Scientist: The target is an EthD domain-containing protein from Actinomycetes: MKLVILYTKPDDINAFEAHYGNVHIPLVEALPGLQRWNSARVTDAADGGEHTLHRITELHFTDPTSIQAALRSPQGRATGRDFRQIAPPGSRMFTATPGT

The starting minibinder is: DPNLTEEELFDRAWPVLFRILRREAERRGEDDENATWLETFLTLDAIEDRYGVDGFRAVIALA

In silico complex, binder last:
């Protein structure tokens, strides 16, 4: 089970990236039950068109119960507050099953 | 109770809001509880941002 976060393009990319790496990621790494995470900068769209995405992050957990427990934890609350501060308008969060 | 910590208030507000949001999702024919848990989390975070922890007391009072 994954928690997927889509970040839209921030007004100041360098400031976003500095905060993300120095502040947000340490909070994510403290989440209880987190198995692993990955994050990547978005490049070009396949059709060459305009897009609004900047970064895609995936947080891997065993099951939906583990995600709920992490989100309800003090560490999950702290991570959520930081997400609200840094996520540009239009950023989204999803749950997803690992692929077929 | 006025002596509840912020974490206790959050934990008590969670099932109340989850039940409200789950009922609305069921009315729309949506069966994915994982989407409801995530919506509950994001909504409580937004409530805290706007109203502080007093917002959690208001959610609990809806029970």
């Amino acid at each position: 089970m994954k928690l997927v976060i889509l970040y839209t393009k921030p007004d100041d990319i360098n400031a976003f990236e500095a905060h993300y790496g120095n502040v947000h990621i340490p909070l994510v790494e403290a989440l209880p039950g987190l198995q692993r995470w990955n994050s990547a900068r978005v490049t070009d769209a396949a059709d060459g068109g305009e897009h609004t995405l900047h970064r895609i992050t995936e947080l891997h957990f065993t099951d939906p119960t583990s995600i709920q427990a992490a989100l309800r934890s003090p560490q999950g609350r702290a991570t959520g507050r930081d997400f609200r501060q840094i996520a540009p308008p239009g950023s989204r969060m999803f749950t997803a099953t690992p692929g077929t | 109770d006025p002596n509840l910590t912020e974490e206790e208030l959050f934990d008590r507000a969670w099932p109340v809001l989850f039940r409200i949001l789950r009922r609305e999702a069921e009315r729309r024919g949506e069966d994915d509880e994982n989407a409801t848990w995530l919506e509950t989390f994001l909504t409580l975070d937004a409530i805290e941002d706007r109203y502080g922890v007093d917002g959690f007391r208001a959610v609990i009072a809806l029970a």

Colleague: All structures and effects here are computed, with each outcome reflecting how a model rates the predicted interface rather than a measurement.

Scientist: With that binder as the reference, what does D11Y in helix 1 do?

Colleague: Predicted binding is much weaker. D11 makes a salt bridge and a backbone hydrogen bond with the target's R72. The mutant cannot be placed reliably, but a bulky, neutral ring may suit that spot poorly.

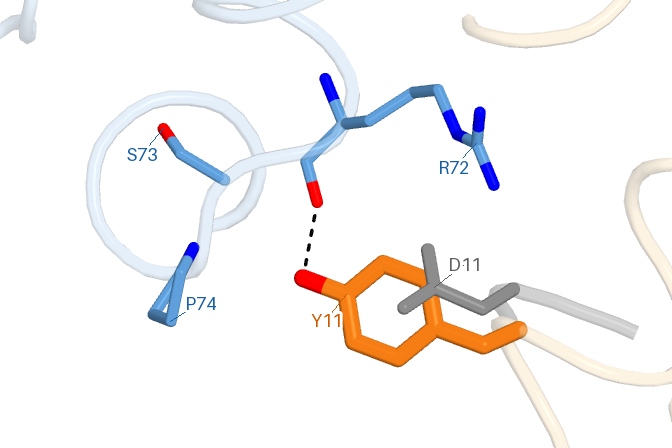
D11Y beside target R72, S73 and P74, with the old side chain gray, the new one orange and target residues blue. In every panel, a dashed line is a polar contact in that particular model; the text goes by what most predictions agree on, which may be fewer bonds.

Scientist: What about W14F together with N34Y, one in each of the first two helices?

Colleague: They are predicted to impair binding severely. W14 rests against target Q68 and R72, and N34 against target M1, P64 and T95. The new contacts are uncertain, and neither replacement can be blamed alone.

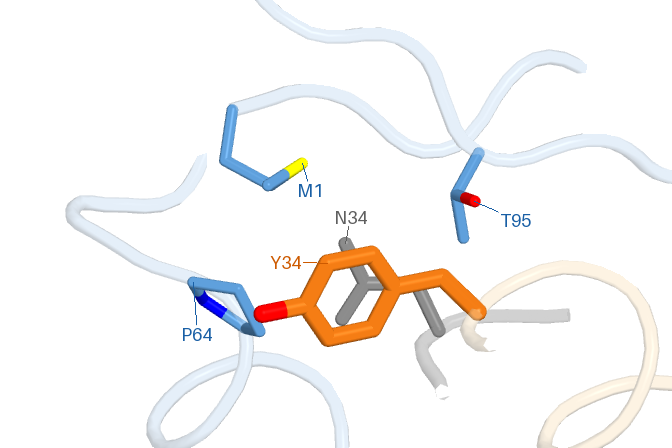
N34Y with target M1, P64 and T95.

Scientist: And F10Q with F41W?

Colleague: Again, predicted binding is far weaker. F10 lies against target R72 and R77, while F41 on helix 2 covers target L71, G76 and G80. No dependable arrangement emerges, so losing one ring or enlarging the other could be responsible.

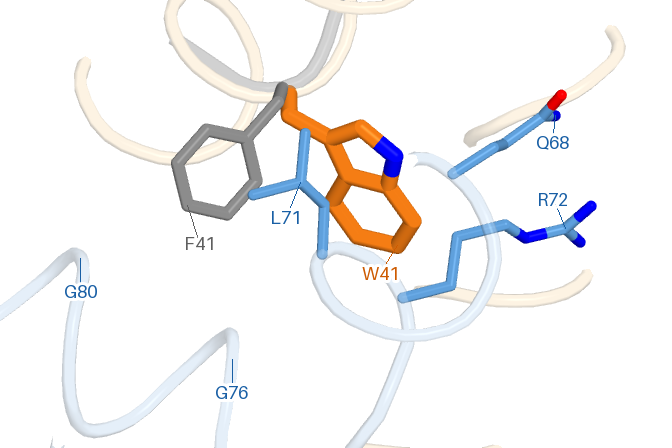
F41W laid onto the reference's pose, near target Q68, L71, R72, G76 and G80.

Scientist: How does L38M in helix 2 fare?

Colleague: It greatly impairs predicted binding. L38 meets the target's strands at L3, M93 and F94. Methionine's placement is unresolved, but branched leucine may fit this hydrophobic patch better than a flexible chain.

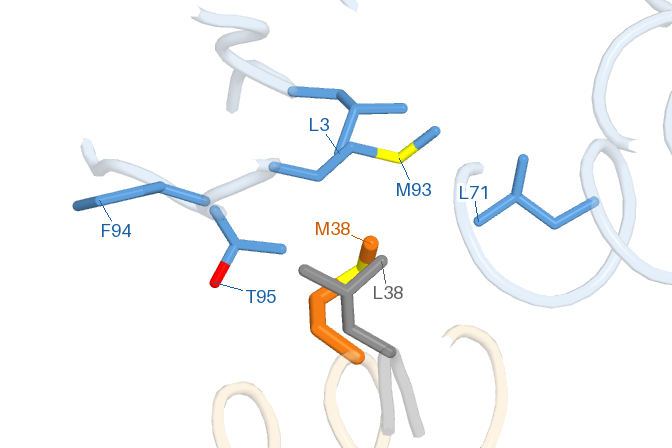
L38M among target L3, L71, M93, F94 and T95.

Scientist: What happens with F10E?

Colleague: Predicted binding is much weaker, with no trustworthy model of the complex. Although glutamate complements the charge of target R72 and R77, those arginines apparently prefer a ring to lie against.

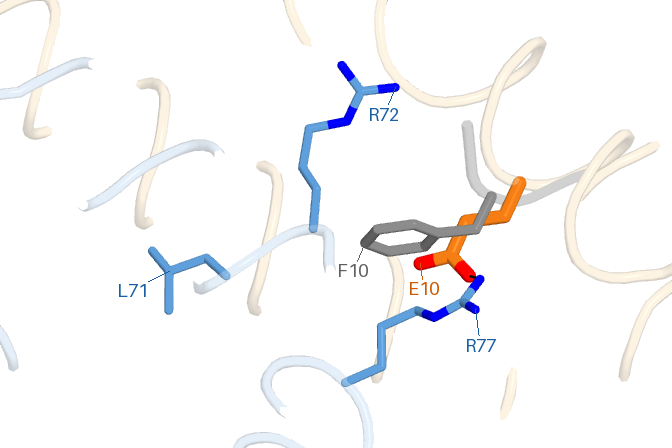
F10E near target L71, R72 and R77.

Scientist: And F41Q?

Colleague: This too is predicted to impair binding sharply, leaving the binder's position uncertain. Target G76 and G80 have no side chains, so they and L71 probably offer a surface better covered by phenylalanine than by a polar amide.

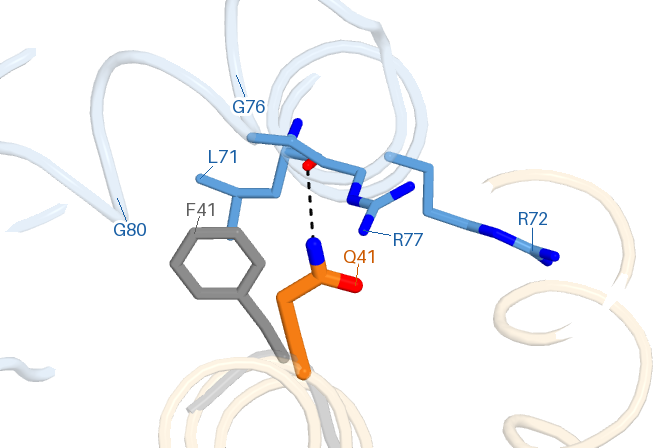
F41Q with target L71, R72, G76, R77 and G80.

Scientist: What does D45I do, a turn further along helix 2?

Colleague: Predicted binding is much stronger, and this mutant becomes the reference. Aspartate touches target R84 and forms a salt bridge with it. Isoleucine gives up the bridge but nestles against target R77, G80 and R84, suggesting that covering the glycine and the arginines' nonpolar stems matters more. Elsewhere, W14, F41 and E48 gain contacts with target L71, M93 and R81 respectively, while N34 loses target T95.

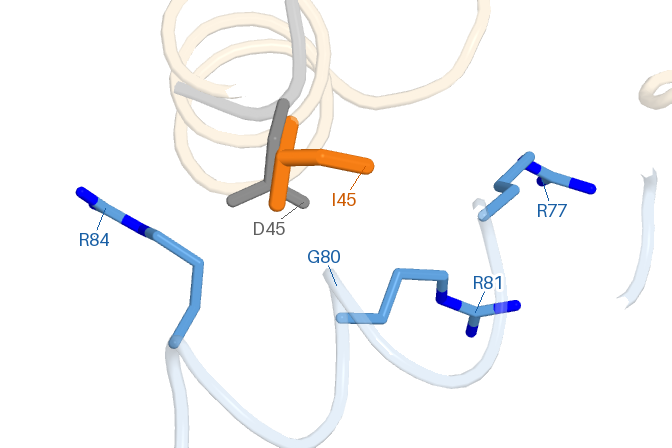
D45I among target R77, G80, R81 and R84.

Scientist: What about E7D plus F10Y in helix 1?

Colleague: The pair is predicted to improve binding, and both join the reference. D7 keeps the contact with target P74 and adds a salt bridge to target R77. Y10 still lies against target R72 and R77, and now hydrogen-bonds to the backbone of target L71. Either added interaction could explain the gain.

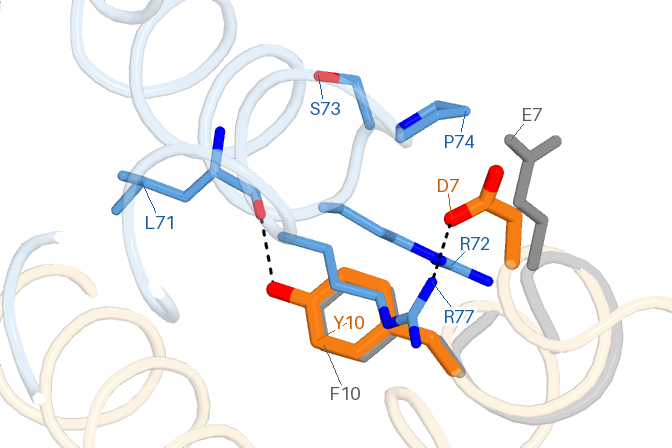
F10Y and E7D with target L71, R72, S73, P74 and R77.

Scientist: How does E48Y in helix 2 compare?

Colleague: Predicted binding is weaker. E48 forms salt bridges with target R77 and R81, whereas tyrosine only leans on R81. The lost charge is the likely cost.

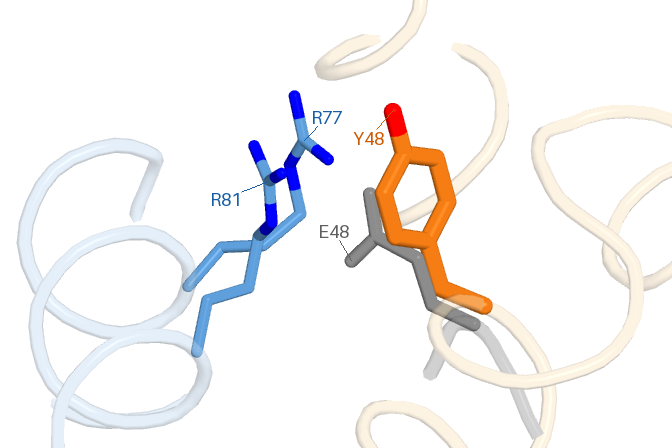
E48Y beside target R77 and R81.

Scientist: And E48L?

Colleague: It also impairs predicted binding. Leucine touches both target arginines, and binder E6 gains a salt bridge to target R81, but that apparently cannot make up for glutamate's two bridges.

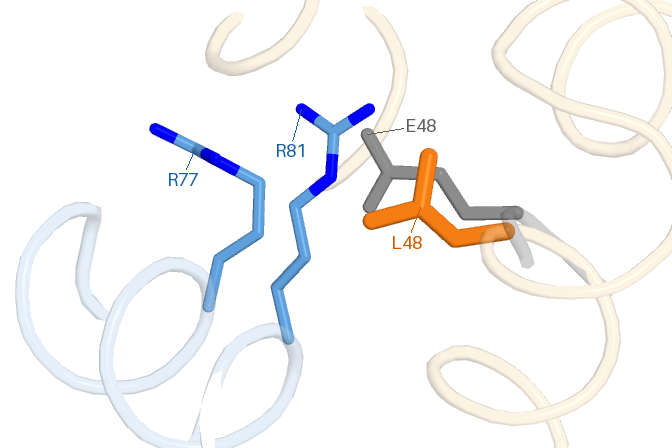
E48L beside target R77 and R81.

Scientist: What about E48H?

Colleague: The prediction is again weaker binding. Histidine hydrogen-bonds to target R77 and touches R81, without bridging either. Together, these replacements suggest that position 48 needs a negative charge, and glutamate stays.

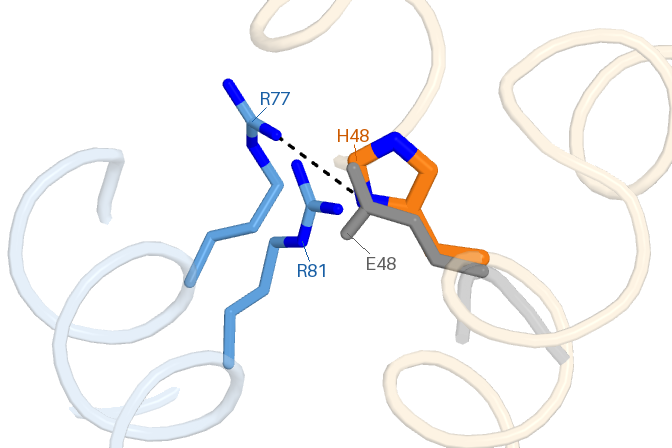
E48H beside target R77 and R81.

Scientist: What do D7S and D11N do together?

Colleague: Predicted binding is essentially unchanged, so the reference stands. S7 only grazes target P74 and R77, while N11 trades the salt bridge with target R72 for extra hydrogen bonds to it. These two charges may be dispensable, though opposing effects could cancel.

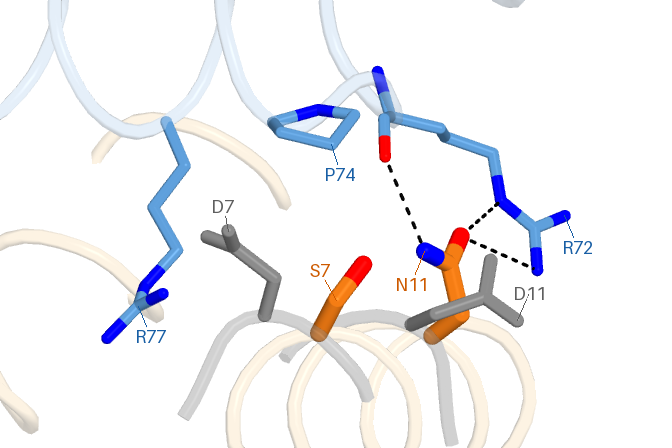
D11N and D7S with target R72, P74 and R77.

Scientist: And F41V with I45Y?

Colleague: They are predicted to impair binding heavily. F41 reaches target L71, G80 and M93, but valine keeps only L71. Y45 retains target G80 and R84 and loses R77. Both lose coverage, so either could contribute.

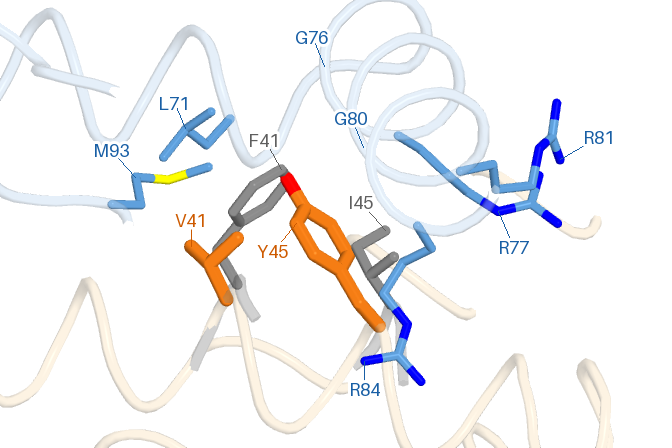
I45Y and F41V with target L71, G76, R77, G80, R81, R84 and M93.

Scientist: How about Y10L with F41W?

Colleague: Predicted binding is far weaker. L10 loses the contact with target R72 and the hydrogen bond to target L71. W41 keeps phenylalanine's contacts and bonds to that backbone itself, yet binder D7, D11 and W14 each lose an interaction. The pair may disturb how helix 1 sits.

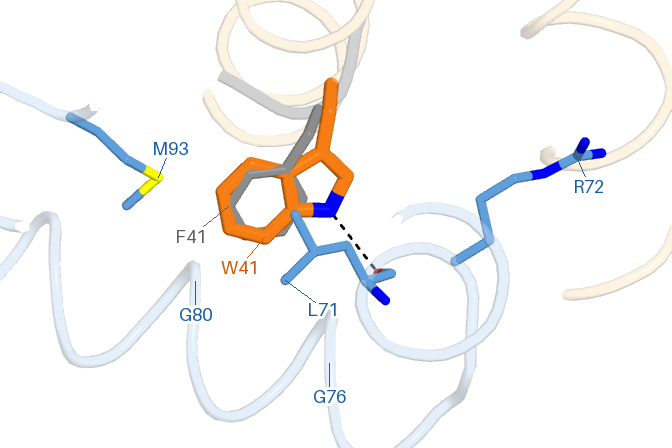
F41W among target L71, R72, G76, G80 and M93.

Scientist: And Y10T with F41D?

Colleague: A large drop in predicted binding follows, and the model cannot settle the binder on the target. Both rings around target L71 give way to small polar groups, which probably strips away central packing.

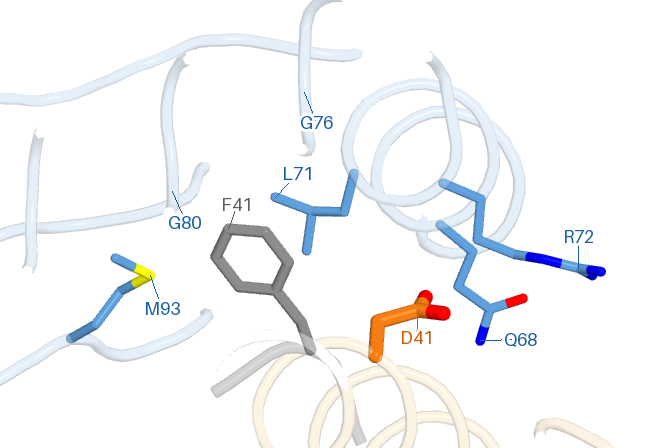
F41D with target Q68, L71, R72, G76, G80 and M93.

Scientist: What do D11E and E48D do as a pair?

Colleague: Predicted binding is weaker, although both charges are preserved. E11 keeps the backbone hydrogen bond and touches target R72 but loses the salt bridge, while D48 still bridges target R77 and R81. That hints at side-chain length at position 11, without isolating it.

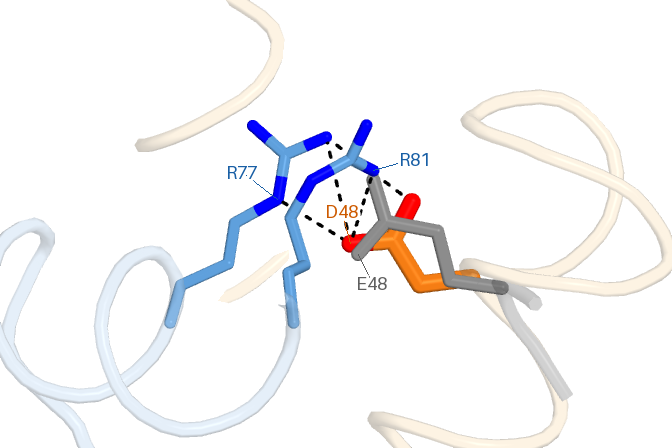
E48D beside target R77 and R81.

Scientist: What about W37M in helix 2?

Colleague: It is predicted to improve binding and enters the reference. Tryptophan touches target P64, I67, Q68, L71 and T95, and methionine only I67 and Q68. However, binder L38, L42 and I45 gain target T95, F83 and R81 respectively. The slimmer side chain may let the rest of the helix settle better.

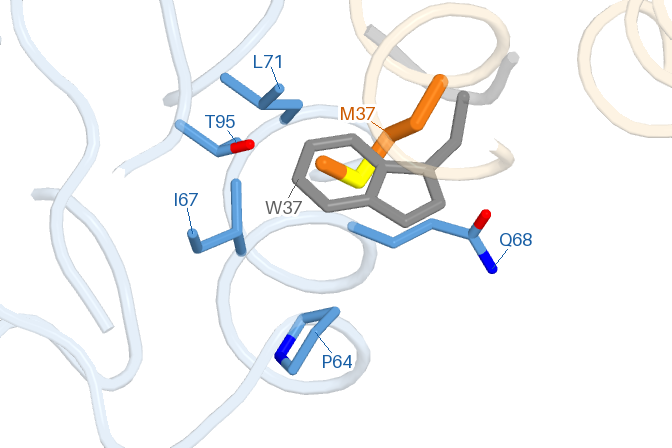
W37M among target P64, I67, Q68, L71 and T95.

Scientist: And F41T?

Colleague: Predicted binding is weaker, so phenylalanine stays. Threonine keeps target L71 but seems too short to reach G80 and M93, and binder W14 loses its contact with target L71.

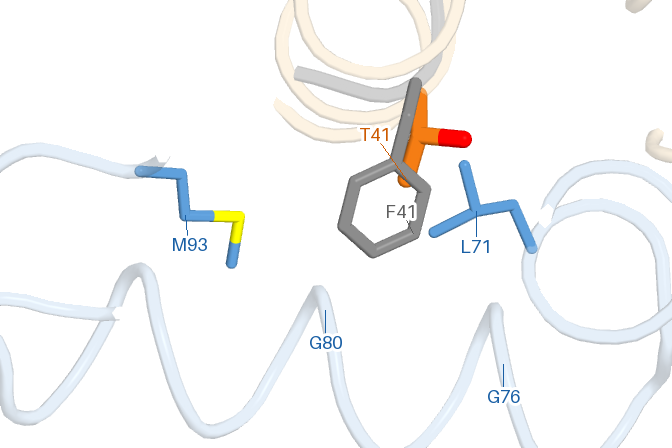
F41T with target L71, G76, G80 and M93.

Scientist: Which design ranks highest overall?

Colleague: The one carrying E7D, F10Y, W37M and D45I, with predicted binding far stronger than at the start: DPNLTEDELYDRAWPVLFRILRREAERRGEDDENATMLETFLTLIAIEDRYGVDGFRAVIALA

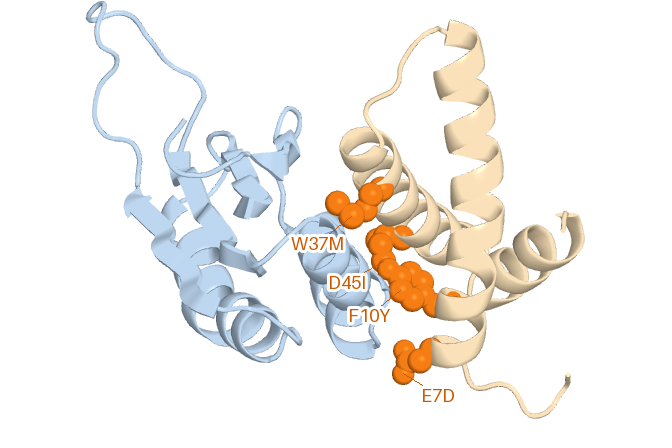
The final complex, with the target pale blue, the binder pale orange and the side chains changed by E7D, F10Y, W37M and D45I as orange spheres.

Scientist: So what does this target want from a binder?

Colleague: The predictions favor a hydrophobic face on helix 2: leucine at 38 against the target's strands, phenylalanine at 41 over target L71, G80 and M93, and isoleucine at 45 among the arginine stems. At 37 they prefer methionine to the larger tryptophan. On helix 1, they favor an aromatic ring at 10 against target R72 and R77, best as tyrosine paired with D7, and a compact polar residue at 11.

The target's arginines do not call for acids everywhere: glutamate is favored at 48, but glutamate at 10 and aspartate at 45 fare poorly. The predictions also argue against tyrosine at 11, methionine at 38, and small or polar side chains at 41.